The target is a peptidase M15A C-terminal domain-containing protein from Pseudomonadota, and the sequence used here may be just one domain of it. The binder is a 64-residue minibinder that meets it with two helices.

Target sequence: MIDPQITPNFHLKEWKTHDGTGVPWDLIENVTKCAHNLQVLRNEIGKPITIISGFRNLTYNTKIGSKPTSQHVKGTAADIKVRGMSPKDVANAIEDLINDGKMDQGGVGVYSSFTHYDCRGKKARWRG

Starting binder: SLGNMTDAQLVERGGELYDQGMREMVAEIDRLRAAGLPPSPAEIVRMFHEMVERATAQLEREEQ

Backbone model:
Amino acid sequence: MIDPQITPNFHLKEWKTHDGTGVPWDLIENVTKCAHNLQVLRNEIGKPITIISGFRNLTYNTKIGSKPTSQHVKGTAADIKVRGMSPKDVANAIEDLINDGKMDQGGVGVYSSFTHYDCRGKKARWRG
Amino acid sequence: SLGNMTDAQLVERGGELYDQGMREMVAEIDRLRAAGLPPSPAEIVRMFHEMVERATAQLEREEQ
Repeated sequence: MIDPQITPNFHLKEWKTHDGTGVPWDLIENVTKCAHNLQVLRNEIGKPITIISGFRNLTYNTKIGSKPTSQHVKGTAADIKVRGMSPKDVANAIEDLINDGKMDQGGVGVYSSFTHYDCRGKKARWRG
Repeated sequence: SLGNMTDAQLVERGGELYDQGMREMVAEIDRLRAAGLPPSPAEIVRMFHEMVERATAQLEREEQ
């Protein structure tokens, strides 16, 4: 199986739903946009970013209790972990890059163990 | 310490551990639903946090 590299540090397979299904053709553009935004973050922080959850097909998303309107279903989102940084510090780095015009505006969620980013275009901020 | 991983090794191994943890979490959710004990959305969020913490701790142990 070909694993297309999208950016220096991100491959398409990192967005695959955890049930083994890949990103559908109609959502590859959204995943590509998310990956480019995360590459900007990666360059800024100088530390590897691990994607915990990227694209979630609708069936899988429902199983984990998330709404069908989740940005993960649209392929615009990733839940991320950066070793050596708290979820809040990761979110602050994203916020600074959005404010500087270097990352696309979207959702930023701070959870106890990870940070959510999506490039939906509309500002959304929350704590989980 | 003999165990420093490269950035690429950390990302790949972390992804494997999170992937396995997610599969186990969904299996537990399915088991609870079949038993008539469906977890609430808040409970699922807690299960997810616990999975992420467990997988992260395992990655840290493997790096050492």

The site includes strand residues of the target (Thr50 to Ser53, Asp79 and Lys81), loop residues (among them His18, Pro48, Arg83 and Tyr111 to Phe114) and helical residues such as Arg42, Tyr60, Lys63 and Ile64. All structures and binding changes described here come from computation, not from laboratory measurement. Each step applies one or more mutations to the running best, which at first is the starting binder. Mutations always refer to the binder.

## Step 1: M22F

My prediction is that M22F strengthens binding. Met22, in the binder's first helix, packs against the target's His18 and Tyr60. Phenylalanine keeps those partners and also reaches Ile52 and Ser53. A broad, rigid ring probably covers this partly aromatic, partly aliphatic surface better than a slim, flexible methionine does. The variant becomes the running best.

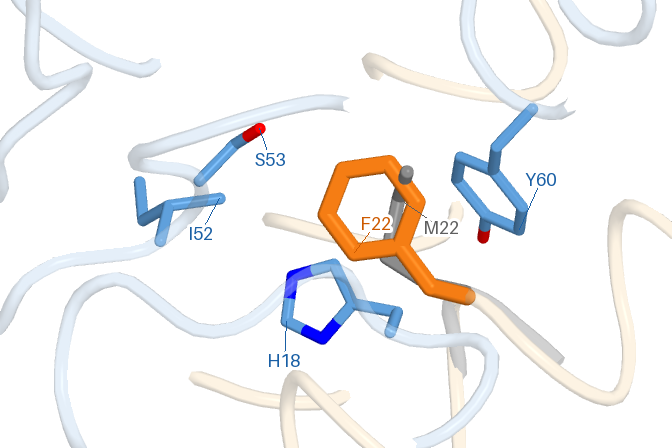
M22F beside target His18, Ile52, Ser53 and Tyr60, with the old side chain in gray, the new one in orange and target residues in blue. Each close-up shows one of several predicted models, with close polar atoms joined by dashes; the text counts only contacts that most of the models share.

## Step 2: F22M+R23Y

Where F22M+R23Y is made, predicted affinity slips. Returning to methionine gives up the packing on target Ile52 and Ser53. Next door, binder Arg23 donates a hydrogen bond to the backbone of target His18, whereas tyrosine finds no lasting partner. Either loss could contribute, and the running best keeps Phe22 and Arg23.

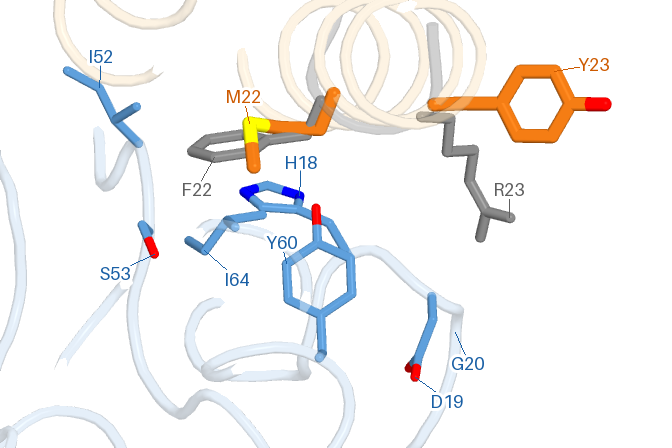
F22M+R23Y near target His18, Ile52, Ser53 and Tyr60.

## Step 3: V52Q

Taken on its own, V52Q appears in the model to disfavor binding strongly. The binder's Val52, in its second helix, rests on the target's Ile52 and Ser113. With glutamine, the binder can no longer be placed reliably, so there are no new contacts to read. The likely difficulty is that a longer, polar side chain fits badly in a snug spot against a hydrocarbon surface. Valine stays.

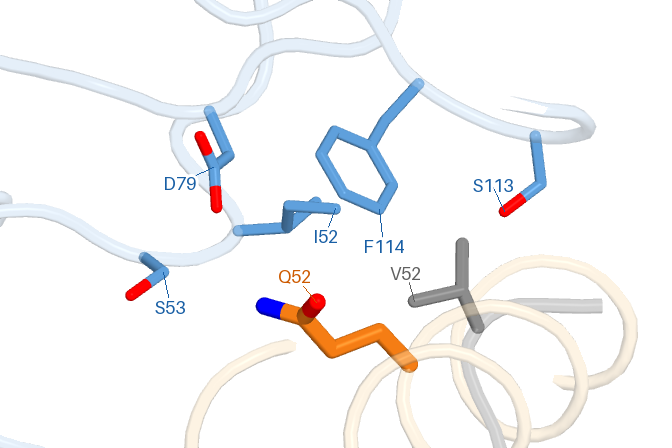
V52Q with target Ile52, Ser113 and Phe114.

## Step 4: Y18F+V52T

The Y18F+V52T variant is predicted to bind far less strongly than the running best, and its position on the target is uncertain. Binder Tyr18, which lies against target Thr50 and Ile52, loses its hydroxyl. Binder Val52 keeps roughly its shape but trades a methyl for a hydroxyl. Polarity at position 52 would explain both this result and the previous one, though the change at 18 could also be responsible. Neither mutation is kept.

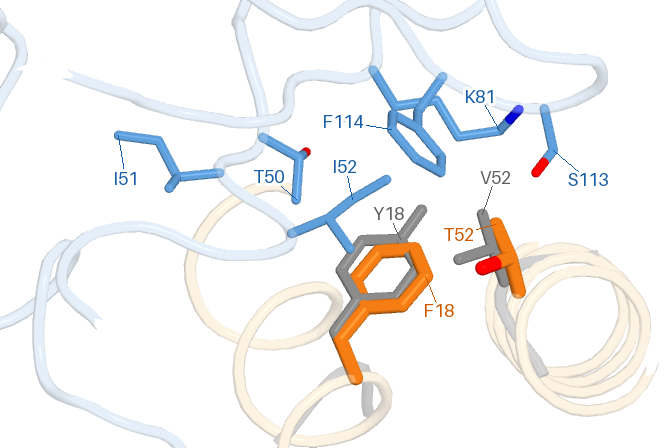
Y18F+V52T with target Thr50, Ile52 and Ser113.

## Step 5: D19E+F48K

My expectation is that D19E+F48K strengthens binding. In the second helix, Phe48 packs on target Ile52 and Phe114. Lysine still lies against Phe114 and adds a salt bridge to Asp79, although it comes close to the positive Arg56. In the first helix, Glu19 retains the salt bridge that Asp19 makes with target Lys16 but drops the hydrogen bond to His18. Binder Phe22 also loses touch with Ser53.

Lysine plausibly suits this mixed surface because it offers both a hydrocarbon stem and a charged tip, but the gain belongs to the pair. Both mutations enter the running best.

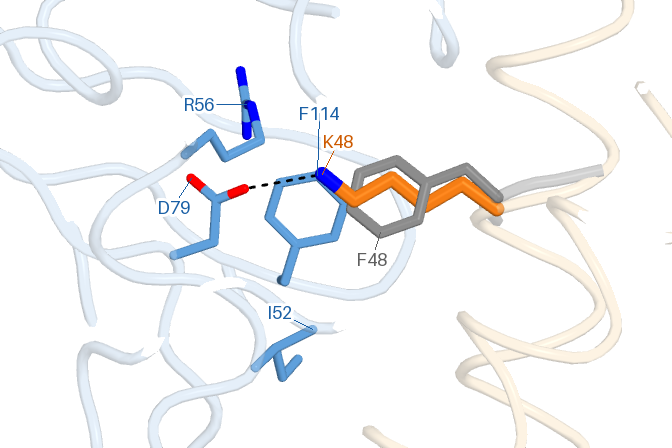
F48K among target Ile52, Arg56, Asp79 and Phe114.

## Step 6: G15Q

With G15Q, computed affinity is essentially preserved. Gly15, in the first helix, only grazes target Thr50. Glutamine reaches target Glu14, packing against it and forming a hydrogen bond. A new contact need not bring a gain, perhaps because this one merely replaces hydrogen bonds to water. The running best keeps glycine.

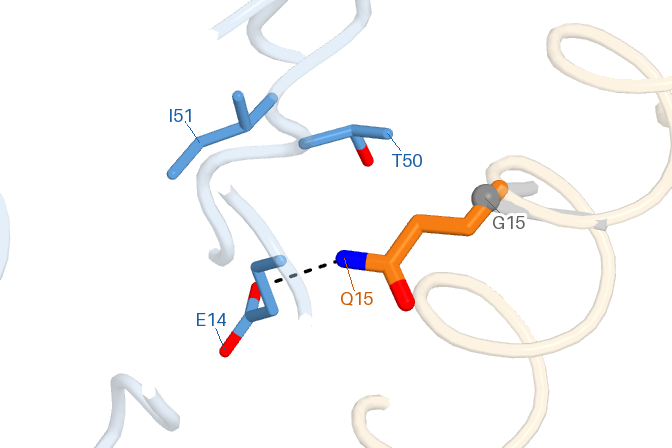
G15Q near target Glu14 and Thr50.

## Step 7: E60P

By itself, E60P is predicted to disfavor binding heavily, leaving no trustworthy model of the complex. Binder Glu60 hardly meets target Arg83, so the lost contact explains little. The backbone is the more likely cause: proline lacks the amide hydrogen that a helix needs, and it may distort the end of the second helix. Glu60 is retained.

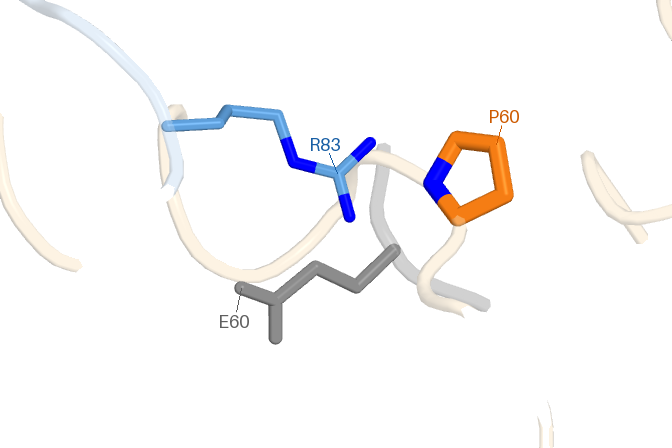
E60P near target Arg83, with the variant laid onto the earlier design's pose.

## Step 8: E19D+H49N

For E19D+H49N, the modelled binding is stronger than that of the running best. His49, in the second helix, packs on and hydrogen-bonds to target Ser112 and Ser113. The smaller asparagine keeps those hydrogen bonds and adds bonding to the backbone of Ser113, while binder Val45 gains contact with Tyr111. The restored Asp19 exchanges the Lys16 salt bridge for a hydrogen bond and packing with target His18.

A compact amide may let the helix settle closer to the serine loop, though its contribution cannot be separated from that of Asp19. Both are carried forward.

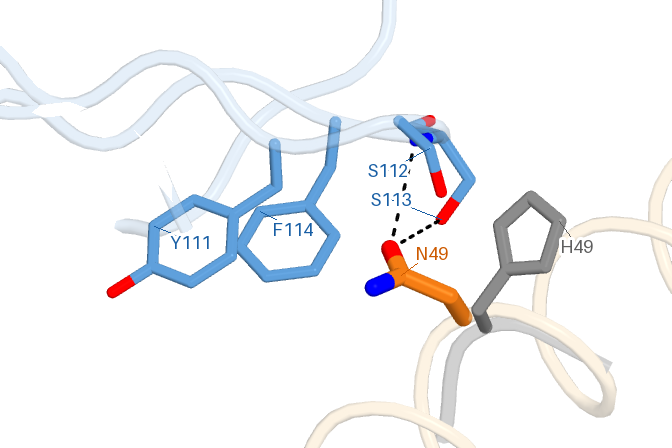
H49N against the target loop of Tyr111, Ser112, Ser113 and Phe114.

## Step 9: D19Y

My prediction is that D19Y weakens binding greatly. Binder Asp19 sits against target His18 and hydrogen-bonds to it, whereas the tyrosine variant has no dependable placement. Both aspartate and glutamate have appeared here in improved designs, which suggests that this loop accommodates an acid much better than a bulky, neutral ring. Asp19 remains.

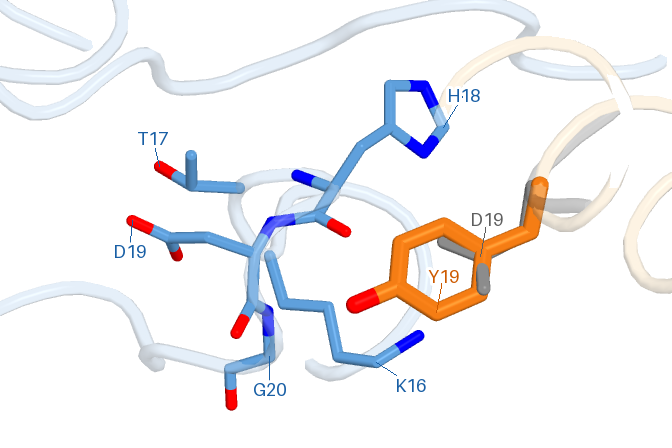
D19Y beside target Lys16 and His18, with the variant laid onto the earlier design's pose.

## Step 10: D30N

Where D30N is made, expected affinity falls. Asp30, in the first helix, forms a salt bridge with target Lys63. Asparagine is almost the same size but uncharged, and it holds no stable contact. Binder Asp19 also loses its packing on target His18. Because the shape changes so little, the negative charge is probably what matters, and aspartate is kept.

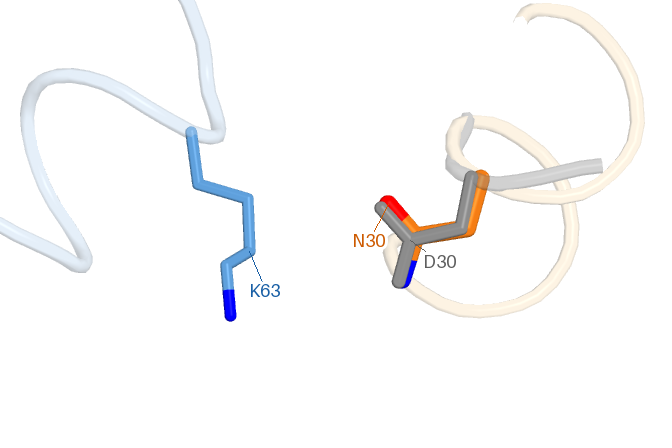
D30N opposite target Lys63.

## Step 11: V26Q+V52R

Taken together, V26Q+V52R appears in the prediction to disfavor binding severely, and no reliable complex emerges. In the running best, Val26 packs on target Tyr60 and Lys63, and Val52 on target Ile52, Lys81 and Ser113. Both mutations put long, polar side chains in place of compact, nonpolar ones, and arginine would also bring a positive charge near Lys81. This fits the earlier results at position 52 but says little about position 26 alone. Both valines stay.

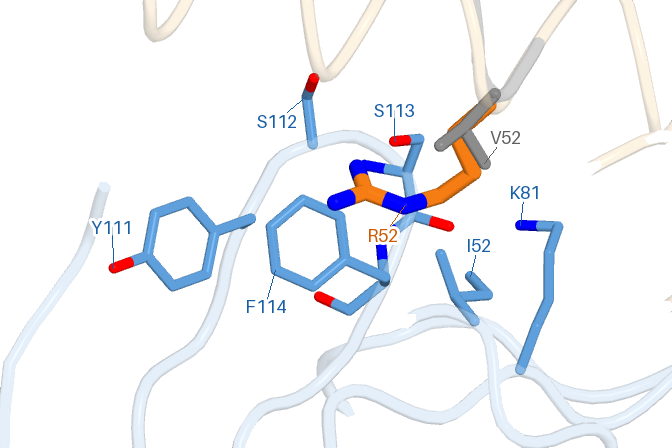
V52R near target Ile52, Lys81 and Ser113, with the variant laid onto the earlier design's pose.

## Step 12: Y18S

The Y18S variant is computed to bind less strongly than the running best. Serine forms a hydrogen bond to the backbone of target Ile52 but gives up the ring's packing on Thr50 and Ile52. Elsewhere, binder Val11 picks up target Pro48, and Asn49 packs on Ser112. These additions apparently cannot make up for the surface that tyrosine covers, so Tyr18 is retained.

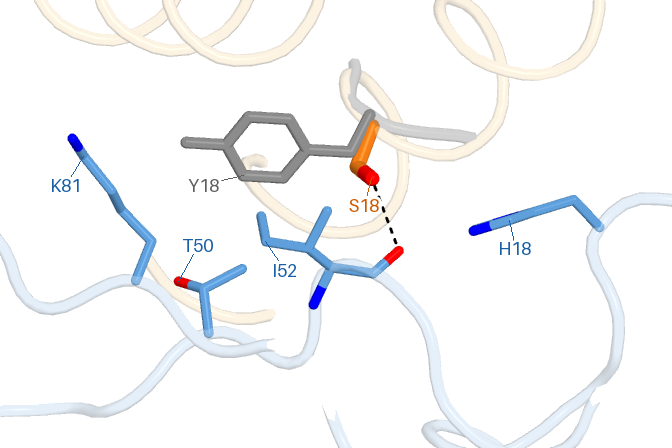
Y18S with target Thr50 and Ile52.

## Step 13: I29Q

My expectation is that I29Q weakens binding. Ile29, in the first helix, just brushes target Lys63, and glutamine makes similarly faint contact with Ile64. The contacts do not explain the decline. Isoleucine may help hold the binder's own helices together, but that is conjecture. The mutation is dropped.

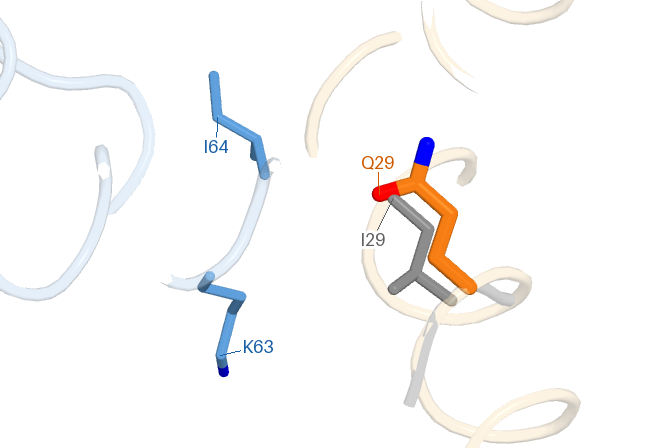
I29Q near target Lys63 and Ile64.

## Step 14: D7R+E63N

With D7R+E63N, predicted affinity drops steeply and the binder's placement becomes uncertain. Asp7, early in the first helix, pairs with target Arg42 and packs on Pro48. Glu63, at the end of the second helix, pairs with target Arg83. The mutations reverse one charge and remove the other, so both salt bridges are presumably lost, with possible repulsion from Arg42 as well. Their separate costs are unknown, and both acids are kept.

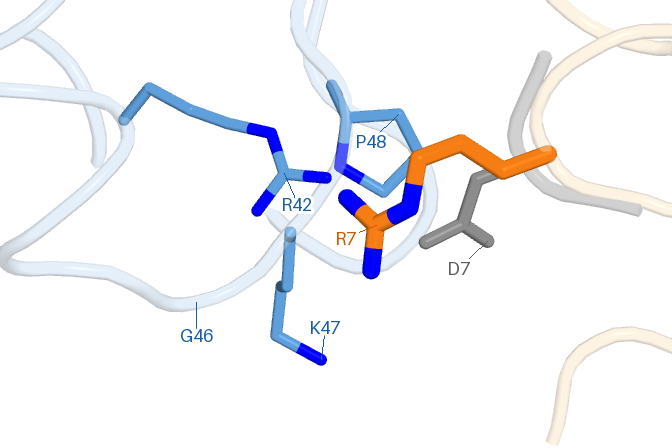
D7R near target Arg42 and Pro48, with the variant laid onto the earlier design's pose.

## Step 15: G14M

On its own, G14M appears in the model to favor binding. Gly14, in the first helix, scarcely reaches target Thr50, whereas methionine packs against it. Binder Tyr18 gains a hydrogen bond to Thr50 and contact with Ile51, and binder Glu12 forms a salt bridge with Lys13. In exchange, Asp19 no longer packs on target His18, nor binder Thr56 on Lys81.

Methionine probably fills a gap over the strand, and it also favors a helix more than glycine does. This variant becomes the running best.

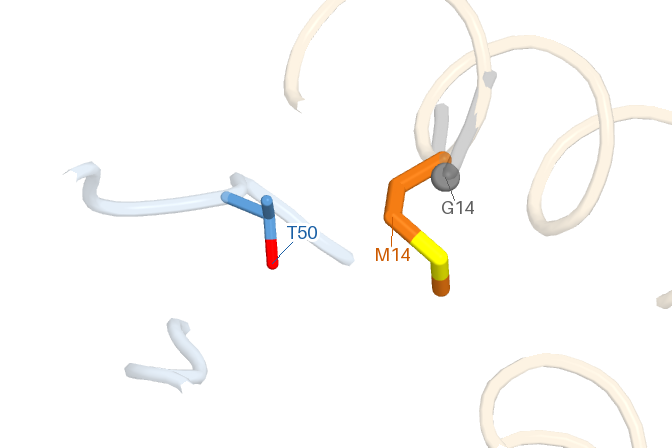
G14M beside target Thr50.

## Step 16: D7E

The D7E variant is predicted to bind much less strongly than the running best. Glutamate keeps the charge of Asp7 but holds neither the salt bridge to target Arg42 nor the packing on Pro48. The binder shifts on the target, and its Glu12 loses the link to Lys13. An extra methylene is enough to do this, which suggests that the position depends on exact reach and not on charge alone. Asp7 stays.

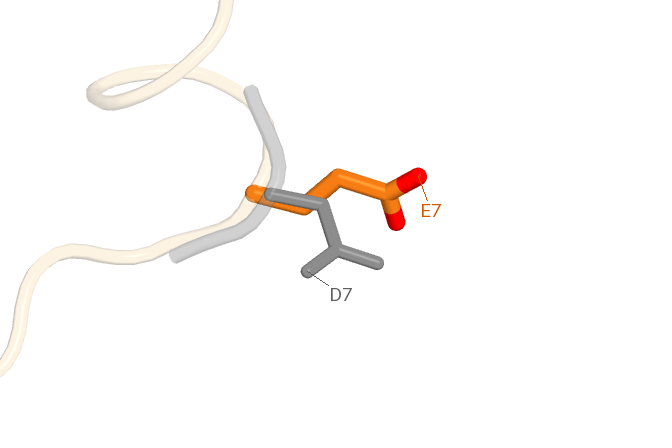
D7E, with the old binder laid onto the new pose and no target residue close enough to be drawn.

## Step 17: D19N+K48N

My prediction is that D19N+K48N weakens binding greatly, and the variant yields no convincing bound arrangement. Binder Asp19 loses the charge it presents to target His18. Replacing Lys48 removes the unfavorable closeness to Arg56, but also the charge that pairs with Asp79 and the long stem that lies on Phe114. Either mutation could account for the decline, and neither is adopted.

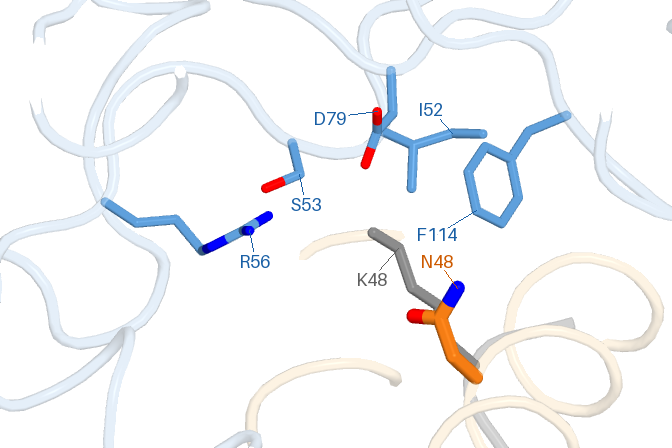
K48N among target Arg56, Asp79 and Phe114, with the variant laid onto the earlier design's pose.

## What the target wants from a binder

The best design overall is the one from step 15, which differs from the start by G14M+M22F+F48K+H49N. It is predicted to bind far better than the starting binder, and its interface is modelled with confidence.

Final binder: SLGNMTDAQLVERMGELYDQGFREMVAEIDRLRAAGLPPSPAEIVRMKNEMVERATAQLEREEQ

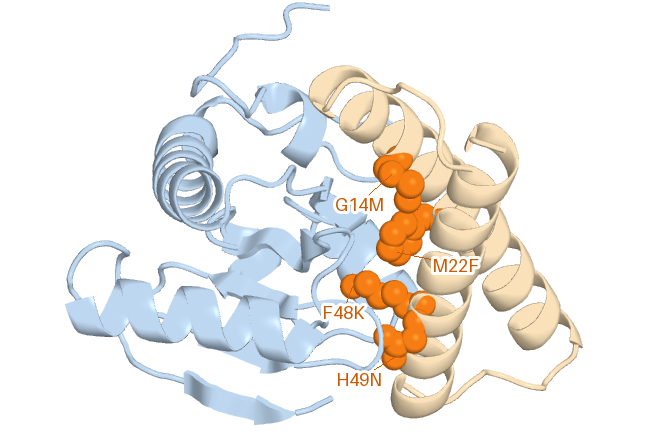
The whole final complex, with the target in pale blue, the binder in pale orange and the side chains that differ from the start as orange spheres.

At the center, the predictions favor nonpolar coverage of the target's Thr50 to Ile52 strand. This comes from methionine at binder position 14, tyrosine at 18, phenylalanine at 22 (which also meets target His18) and a compact valine at 52. Val26 and Ile44 extend the packing to the target's Tyr60, Lys63 and Ile64, though neither is tested alone.

Around that center, the predictions favor well-placed polar groups: Asp7 facing target Arg42, Asp19 at His18 and Asp30 opposite Lys63. Lys48 between Asp79 and Phe114, Asn49 at Ser112 and Ser113, and Glu63 against Arg83 also belong to the favored design, although the evidence for each comes from paired mutations.

The predictions argue against polar residues at 52, a small side chain at 18, a bulky ring at 19, glutamine at 29, loss of the charge at 30 and proline within the second helix. At position 7 they favor aspartate specifically, since even glutamate is a costly substitute.